Mutating a nanobody against ribosomal protein uL23

The target is the bacterial large ribosomal subunit protein uL23.

Target sequence: MSKLAQDIIIRPIISEASMDGMADRKYSFEVAKDANKIEIANAVEKLFNVKVKKVNTVNCKGKLRRYGMYQGYTSSWKKAIVTLTADSKTIEFFDGLM

Starting nanobody (VHH), numbered sequentially along the chain, as is the target: EVQLVESGGGLVQPGRSLTLSCAASGFLVREALMGWYRQAPGKQRELVAAIIDESISYADSVKGRFTISRDNAKNSIYLQMNSLRPEDTALYYCAALVMTNGAKRYWGQGTQVTVSS

Folding the sequences together gives this model.
């Protein structure tokens, strides 16, 4: 294994859309650009002790940002939308503590 | 060592305001998913508010009344609680999900908020 699960799953994404999807057992993450769907599924299962049904990925463009007199684009990034099986426990971002 | 220390809880009358603080050490709050949870006696712990980067989310029960904020210089998060109701009575926990530590979750000891006449 050349990659750790935490190298694949970079951070959770919270937005109005991603929070609405949690009721349907869908969770959004920023992931390593070179990660494939199988690596993402395995990493999520390992990190959160859940059962993944499927993974959809989206390549996202950077955003235009202004820094005083200068402007530039932030880096592009990869989003994963992870759907859990019906019999899986959910991912509460802070559940499972202890 | 990661540590989360909540403060600002207390007894307040309905309709009043209260501000909770959470000071973090051992990681940078700007790099973590930070949140406030609460637990009333006999009930499950529930998410109140969460913040990561520039994104904020609230539970429906507190929208418009509570505001989460982050001060990166003080490495702290806050929960401004306005128009408090008796049903907001709970033990409030600061929580962190630190992805750079293998998606490790951390909880503070909690601070009690009691809303009653």
């Amino acid at each position: 294994m050349s990659k750790l699960a935490q190298d694949i799953i970079i951070r959770p994404i919270i937005s109005e859309a991603s929070m609405d999807g949690m009721a349907d057992r869908k969770y959004s993450f920023e992931v390593a650009k070179d990660a494939n769907k199988i690596e993402i599924a395995n990493a999520v299962e390992k990190l959160f002790n859940v059962k993944v049904k499927k993974v959809n990925t989206v390549n996202c463009k950077g955003k235009l940002r202004r820094y005083g007199m200068y402007q530039g684009y932030t880096s592009s990034w990869k989003k994963a939308i992870v759907t859990l099986t019906a019999d899986s426990k959910t991912i509460e971002f802070f559940d499972g503590l202890m | 060592e990661v540590q989360l220390v909540e403060s600002g809880g207390g007894l307040v009358q309905p309709g009043r305001s209260l501000t909770l603080s959470c000071a973090a050490s051992g990681f940078l709050v700007r790099e973590a998913l930070m949140g406030w949870y609460r637990q009333a006696p006999g009930k499950q712990r529930e998410l109140v508010a969460a913040i990561i980067d520039e994104s904020i989310s609230y539970a429906d029960s507190v929208k418009g009344r509570f505001t989460i904020s982050r001060d990166n210089a003080k490495n702290s998060i806050y929960l401004q609680m306005n128009s408090l109701r008796p049903e907001d009575t709970a033990l409030y926990y600061c929580a962190a999900l630190v992805m750079t530590n293998g998606a490790k979750r951390y909880w503070g000891q909690g601070t009690q908020v009691t809303v009653s006449s």

All structures and outcomes here are computed, not measured by experiment.

Problem: Is glutamate in place of the binder's Ile52 predicted to strengthen or weaken binding?

Solution: It is predicted to weaken it, so the starting design remains the parent sequence, the best so far and the base for each candidate. Ile52, in CDR2, rests against the target's Pro12 and Ile14. The candidate cannot be placed reliably on the target, but a charged carboxylate is plausibly a poor match for these nonpolar side chains.

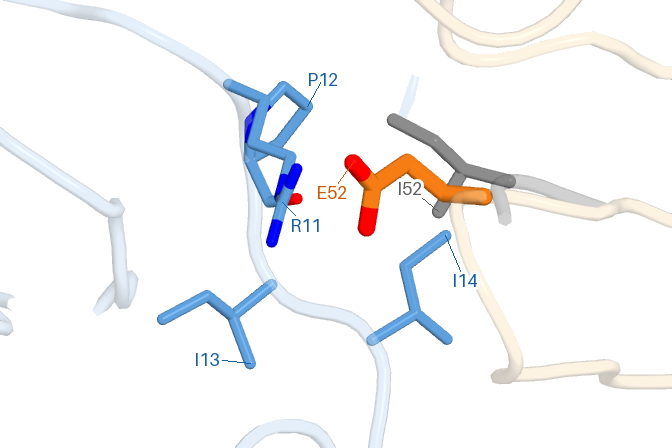
Glutamate (orange) in place of Ile52 (gray), with target residues Arg11, Pro12, Ile13 and Ile14 in blue. In every panel, a dashed line is a polar contact in that particular model; a bond that most other predictions lack is treated as absent in the text.

Problem: Is valine in place of the binder's Ser55 a neutral change as far as binding goes?

Solution: No, it is predicted to be detrimental. Ser55, in CDR2, only grazes the target's Ile14. Valine is bulkier and has no hydroxyl, which may suit the loop less well, though there is no dependable model of this complex to check that against.

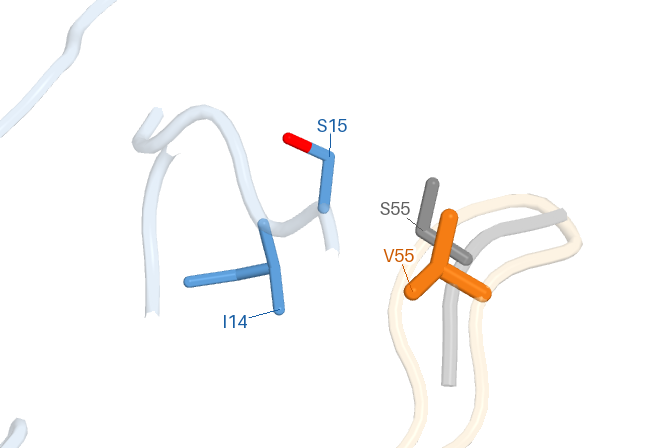
Valine in place of Ser55, beside the target's Ile14 and Ser15.

Problem: Assume tyrosine is introduced in place of the binder's Glu54. Is binding predicted to drop?

Solution: No, it is predicted to stay about level, and the parent sequence is kept. Glu54, in CDR2, forms a salt bridge with the target's Arg65. Where tyrosine sits is uncertain, but it has no charge to offer, which suggests that the bridge contributes little.

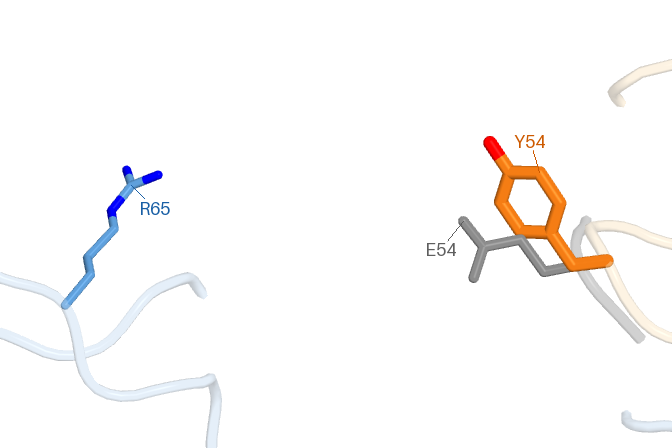
Tyrosine in place of Glu54, with the target's Arg65.

Problem: Suppose the binder has threonine in place of Gly102. What happens to its binding?

Solution: It is expected to weaken. Gly102, in CDR3, makes only glancing contact with the target's Gln6 and Leu47. Threonine adds a branched, polar side chain where there was none, but this candidate's position on the target is too uncertain for contacts to explain the loss.

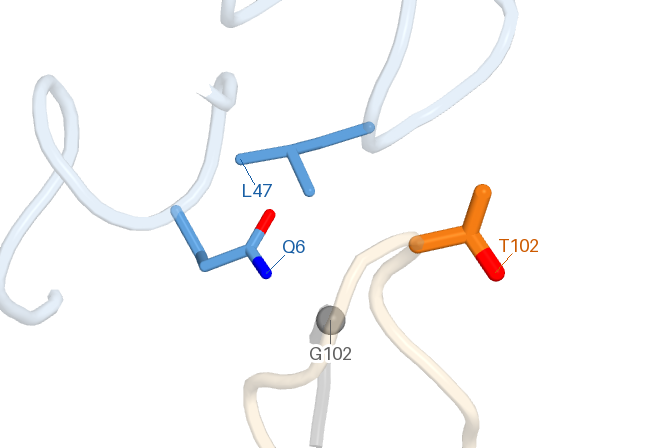
Threonine in place of Gly102, with the target's Gln6 and Leu47.

Problem: Does isoleucine in place of the binder's Leu33 favour or disfavour binding?

Solution: It is predicted to disfavour binding. Leu33, in CDR1, nestles among the target's Pro12, Ile14, Phe93 and Phe94. Isoleucine is similarly hydrophobic but branches closer to the backbone. Its own contacts are unresolved, so it is only an inference that this patch is sensitive to shape.

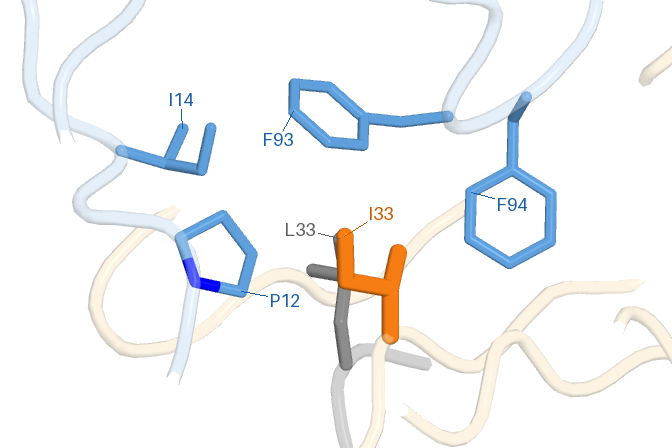
Isoleucine in place of Leu33, with the target's Pro12, Ile14, Phe93 and Phe94.

Problem: With aspartate in place of its Glu54, would the nanobody be a stronger or weaker binder?

Solution: Neither; predicted binding is comparable to before. Aspartate keeps the negative charge that pairs with the target's Arg65, on a side chain one carbon shorter. The modelling leaves open whether it still reaches, and the parent sequence keeps its glutamate.

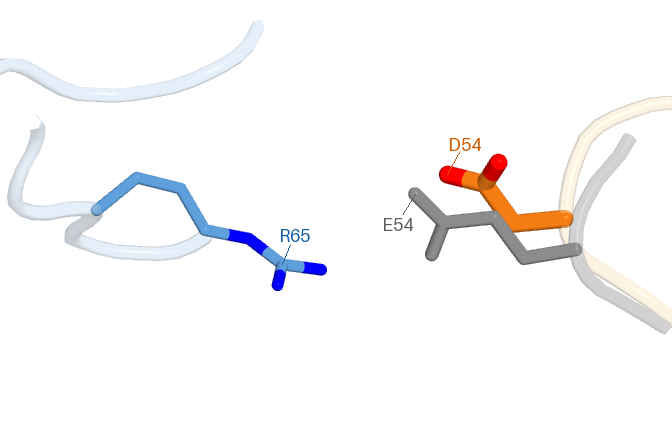
Aspartate in place of Glu54, with the target's Arg65.

Problem: Is phenylalanine in place of the binder's Ile51 predicted to strengthen or weaken binding?

Solution: It is predicted to weaken it. Ile51, in CDR2, has no lasting contact with the target, and the candidate yields no trustworthy bound arrangement, so contacts do not explain this. The larger ring may disturb the nanobody's own packing next to Ile52.

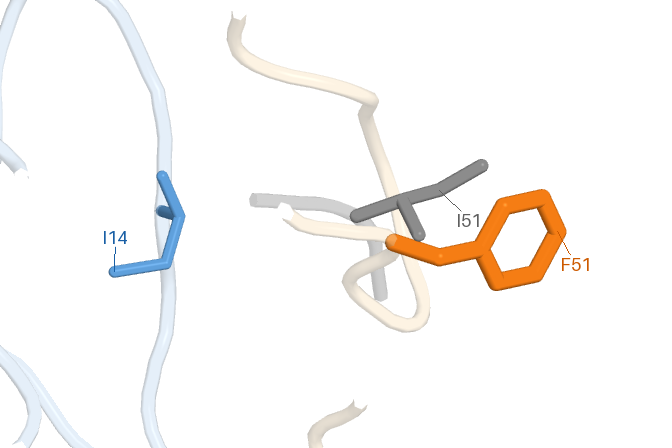
Phenylalanine in place of Ile51, with the target's Ile14.

Problem: Is lysine in place of the binder's Ser57 a neutral change for binding?

Solution: Yes, it is predicted to be neutral and is not carried forward. Ser57, in CDR2, lies against the target's Met19. Lysine keeps that contact and also reaches the target's Leu97. The extra contact may be offset by the cost of holding a flexible, charged chain beside nonpolar residues.

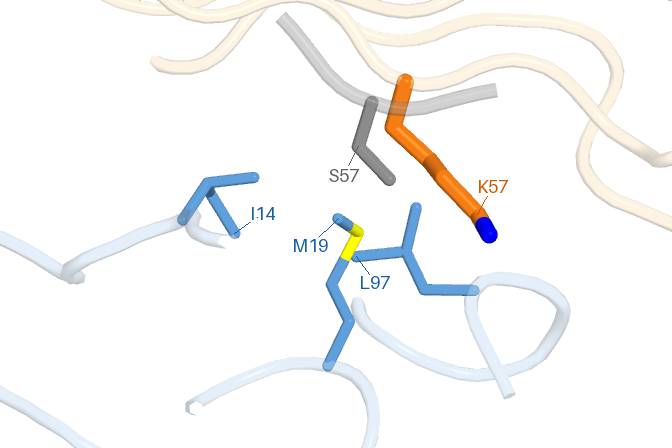
Lysine in place of Ser57, with the target's Ile14, Met19 and Leu97.

Problem: Assume threonine is introduced in place of the binder's Arg105. Is binding predicted to drop?

Solution: No, it is predicted to rise by a large margin, and this candidate becomes the parent sequence. Arg105, in CDR3, leans on the target's Phe93, whereas threonine fits against both Glu92 and Phe93. Elsewhere, the binder's Met99 gains contact with the target's Phe48, and its framework residue Trp107 gains a hydrogen bond to Glu92. A likely reading is that the compact side chain lets the surrounding surface settle closer than the long arginine allows.

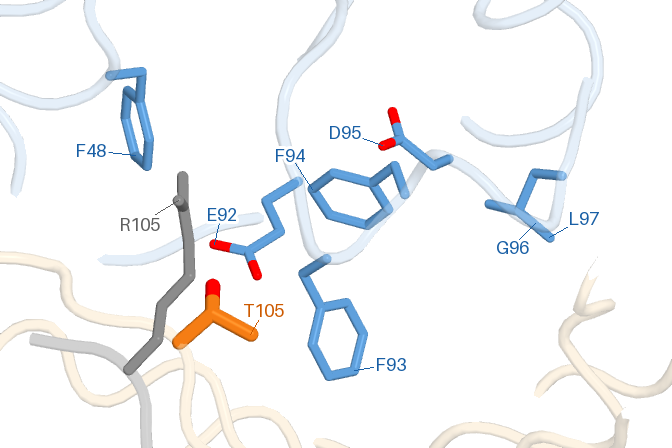
Threonine in place of Arg105, with target residues including Phe48, Glu92, Phe93 and Phe94.

Problem: Suppose the binder has glutamine in place of Glu54. What happens to its binding?

Solution: Little change is predicted, and the mutation is left out. In the parent sequence, which now carries Thr105, Glu54 makes no persistent contact with the target, and neither does glutamine. Removing a charge that has no steady partner apparently costs little.

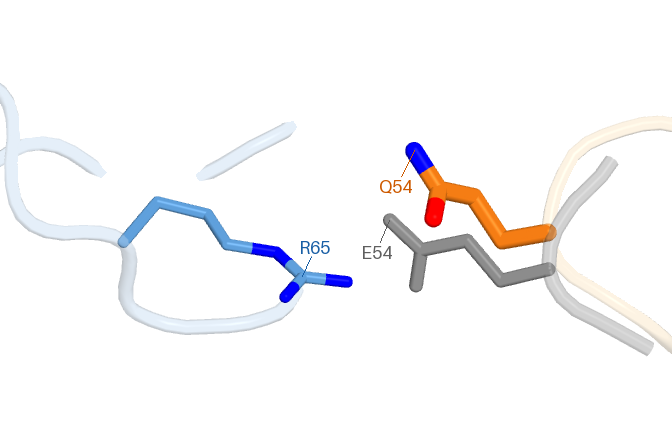
Glutamine in place of Glu54, with the target's Arg65.

Problem: Does isoleucine in place of the binder's Gly102 favour or disfavour binding?

Solution: It is predicted to favour binding, and it joins Thr105 in the parent sequence. Like glycine, isoleucine only brushes the target's Leu47, but the binder's neighbouring Ala103 gains a backbone-to-backbone hydrogen bond with that residue. The benefit may therefore lie in how CDR3 is held. Branching alone cannot explain it, since threonine also branches and fares worse than glycine. The difference could reflect isoleucine's nonpolar character or the different parent sequence.

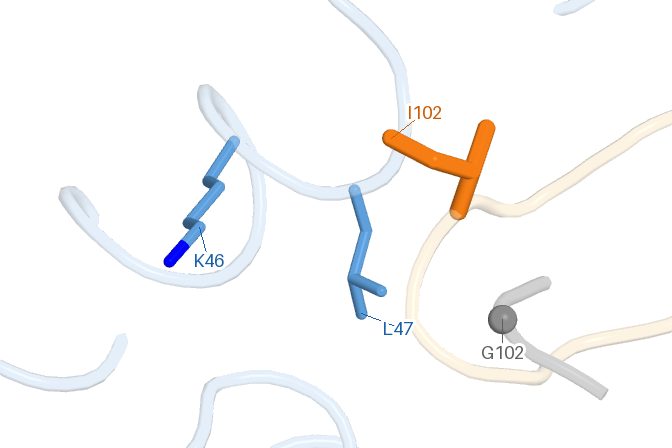
Isoleucine in place of Gly102, with the target's Lys46 and Leu47.

Problem: With aspartate in place of Glu54 in this updated parent sequence, would the nanobody be a stronger or weaker binder?

Solution: Neither; computed binding is again comparable, and glutamate stays. Glu54 does form the salt bridge with the target's Arg65 in this parent sequence, while the shorter aspartate finds no regular partner. That the bridge can vanish without an evident penalty suggests it is dispensable.

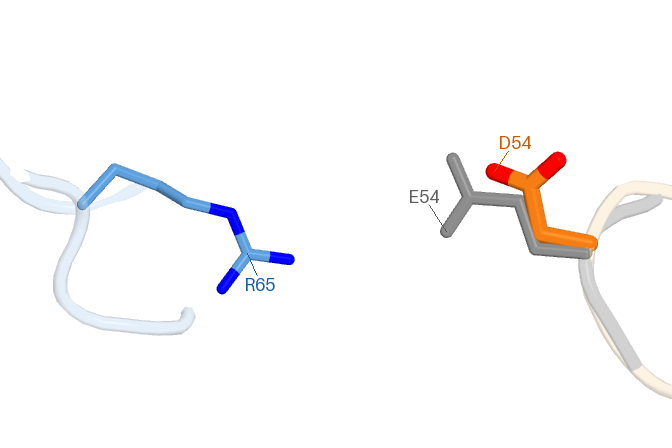
Aspartate in place of Glu54, shown with Arg65 of the target.

Problem: Is valine in place of the binder's Ser57 predicted to strengthen or weaken binding?

Solution: It is predicted to strengthen it, and the parent sequence now carries Val57, Ile102 and Thr105. Serine at this stage only skims the target's Ile14 and Met19, while valine sits snugly against Ile14, Ser15 and Met19. Given the neutral result for lysine, this largely nonpolar patch seems to reward a short hydrophobic side chain more than a long reach.

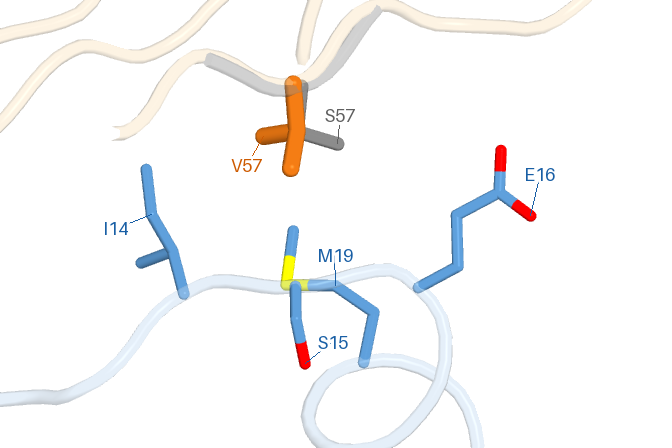
Valine in place of Ser57, with the target's Ile14, Ser15, Glu16 and Met19.

Problem: Is phenylalanine in place of the binder's Asn101 a neutral change as far as binding goes?

Solution: Yes, it is predicted to be neutral, so asparagine stays. Both side chains at this CDR3 position make only slight contact with the target's Gln6 and Leu47. A hydrophobic ring generally helps when it can be buried, and this one seems to remain at the edge of the interface.

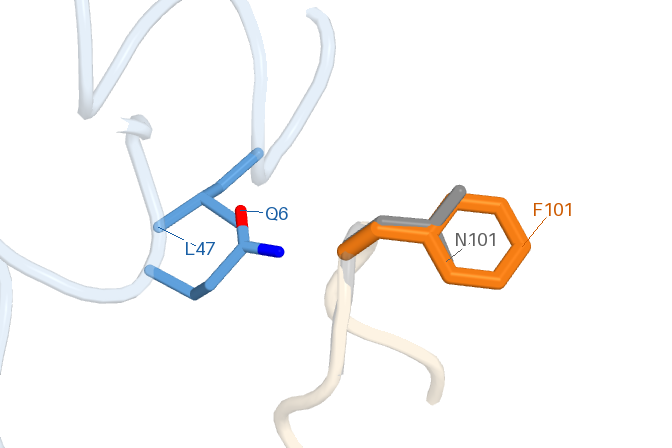
Phenylalanine in place of Asn101, with the target's Gln6 and Leu47.

Problem: Assume tryptophan is introduced in place of the binder's Ser55. Is binding predicted to drop?

Solution: Yes, it is predicted to drop. In the current parent sequence Ser55 already rests on the target's Ile14, and the much larger tryptophan reaches no additional partner. The contacts show no direct cause, but as with valine here, the loop may accommodate extra bulk poorly.

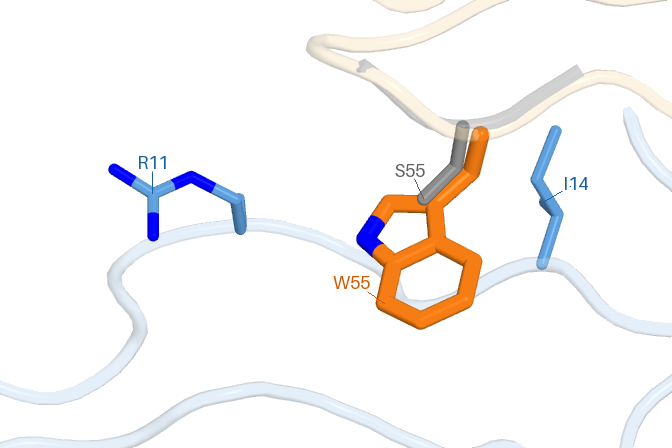
Tryptophan in place of Ser55, with the target's Arg11 and Ile14.

Problem: Suppose the binder has tyrosine in place of Ser55. What happens to its binding?

Solution: It is expected to weaken. Tyrosine keeps serine's contact with the target's Ile14 and adds one with the target's Lys63, which also gains a salt bridge to the binder's Glu54. These additions do not account for a loss. With valine, tryptophan and tyrosine all doing worse, the simplest inference is that position 55 needs to stay small.

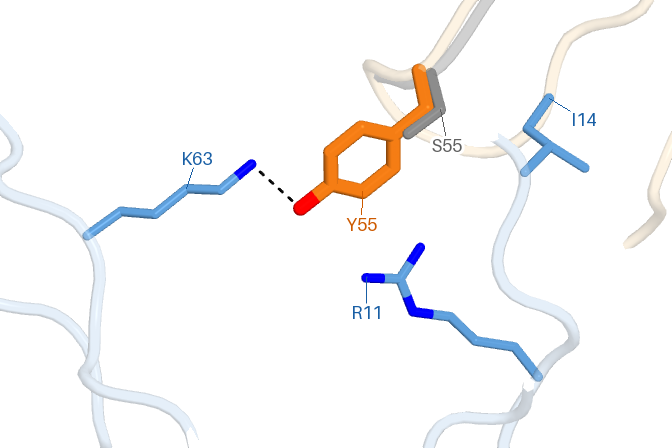
Tyrosine in place of Ser55, with the target's Arg11, Ile14 and Lys63.

Problem: Does tyrosine in place of the binder's Met99 favour or disfavour binding?

Solution: It is predicted to disfavour binding. Met99, in CDR3, tucks against the target's Ile9, Pro12 and Phe48. Tyrosine keeps Pro12 but trades the others for the target's Arg11 and Leu47, and a new contact between the binder's Leu97 and the target's Phe94 does not compensate. Flexible methionine probably follows this hydrophobic surface better than a rigid ring with a polar tip.

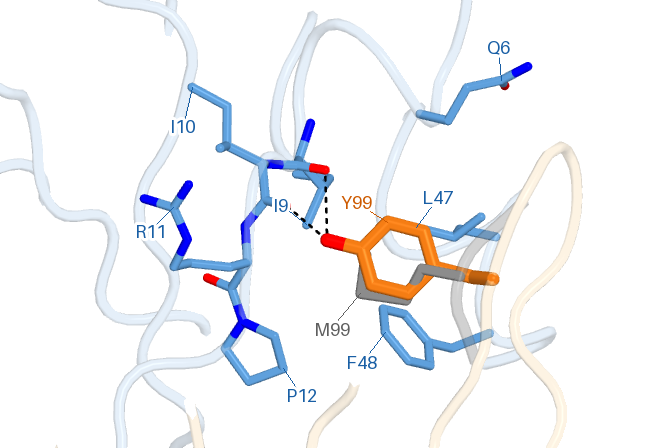
Tyrosine in place of Met99, with target residues including Ile9, Arg11, Pro12, Leu47 and Phe48.

Problem: With serine in place of its Asn101, would the nanobody be a stronger or weaker binder?

Solution: Neither; predicted binding is much as before, and the parent sequence is unchanged. Serine, like asparagine, has only marginal contact with the target's Gln6 and Leu47. Since phenylalanine is also neutral, the side chain here appears to matter little.

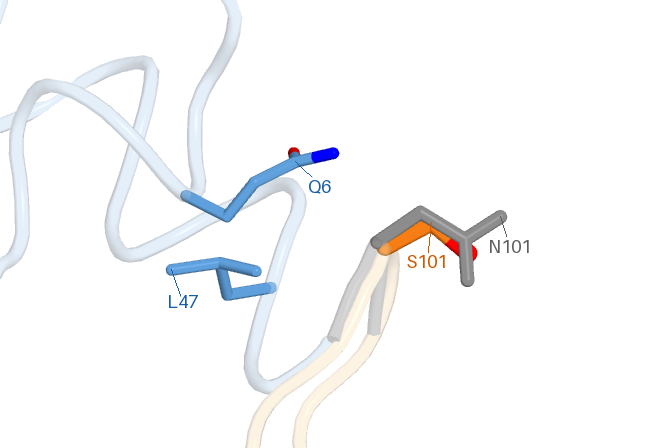
Serine in place of Asn101, with the target's Gln6 and Leu47.

The best design overall has valine in place of Ser57, isoleucine in place of Gly102 and threonine in place of Arg105. It is predicted to bind far better than the starting design, and its interface is modelled with moderate confidence.

Final sequence: EVQLVESGGGLVQPGRSLTLSCAASGFLVREALMGWYRQAPGKQRELVAAIIDESIVYADSVKGRFTISRDNAKNSIYLQMNSLRPEDTALYYCAALVMTNIAKTYWGQGTQVTVSS

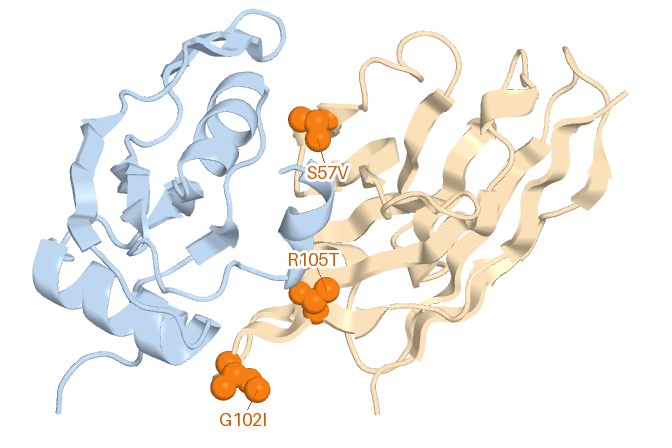
The final complex, with the target in pale blue, the binder in pale orange and the side chains of Val57, Ile102 and Thr105 as orange spheres.

The predictions favour a binder that covers this target's hydrophobic residues with closely fitting side chains. The binder's Leu33 and Ile52 share the target's Pro12 and Ile14, with Leu33 also reaching Phe93 and Phe94, and Val57 extends the cover to the target's Met19. In CDR3, Leu97, Met99 and Ala103 gather around the target's Phe48. The framework contributes too, with the binder's Tyr37 on the target's Phe93 and the binder's Leu47 on the target's Leu97.

Around that core, the largest predicted gain comes from a compact threonine at binder position 105, which in the final model joins Tyr37 in hydrogen bonding to the backbone of the target's Phe93. Isoleucine is favoured at 102, alongside the backbone bond from Ala103 to the target's Leu47. The binder's Trp107, Asp53 and Lys63 pair with the target's Glu92, Arg11 and Glu16 respectively, though no mutation tests those links directly.

Binder positions 54 and 101 tolerate every substitution tried and gain from none. Elsewhere, the predictions favour keeping leucine at 33, isoleucine at 51 and 52, a small serine at 55 and a flexible methionine at 99, and avoiding a negative charge at 52, added bulk at 55 and aromatic rings at 51 or 99.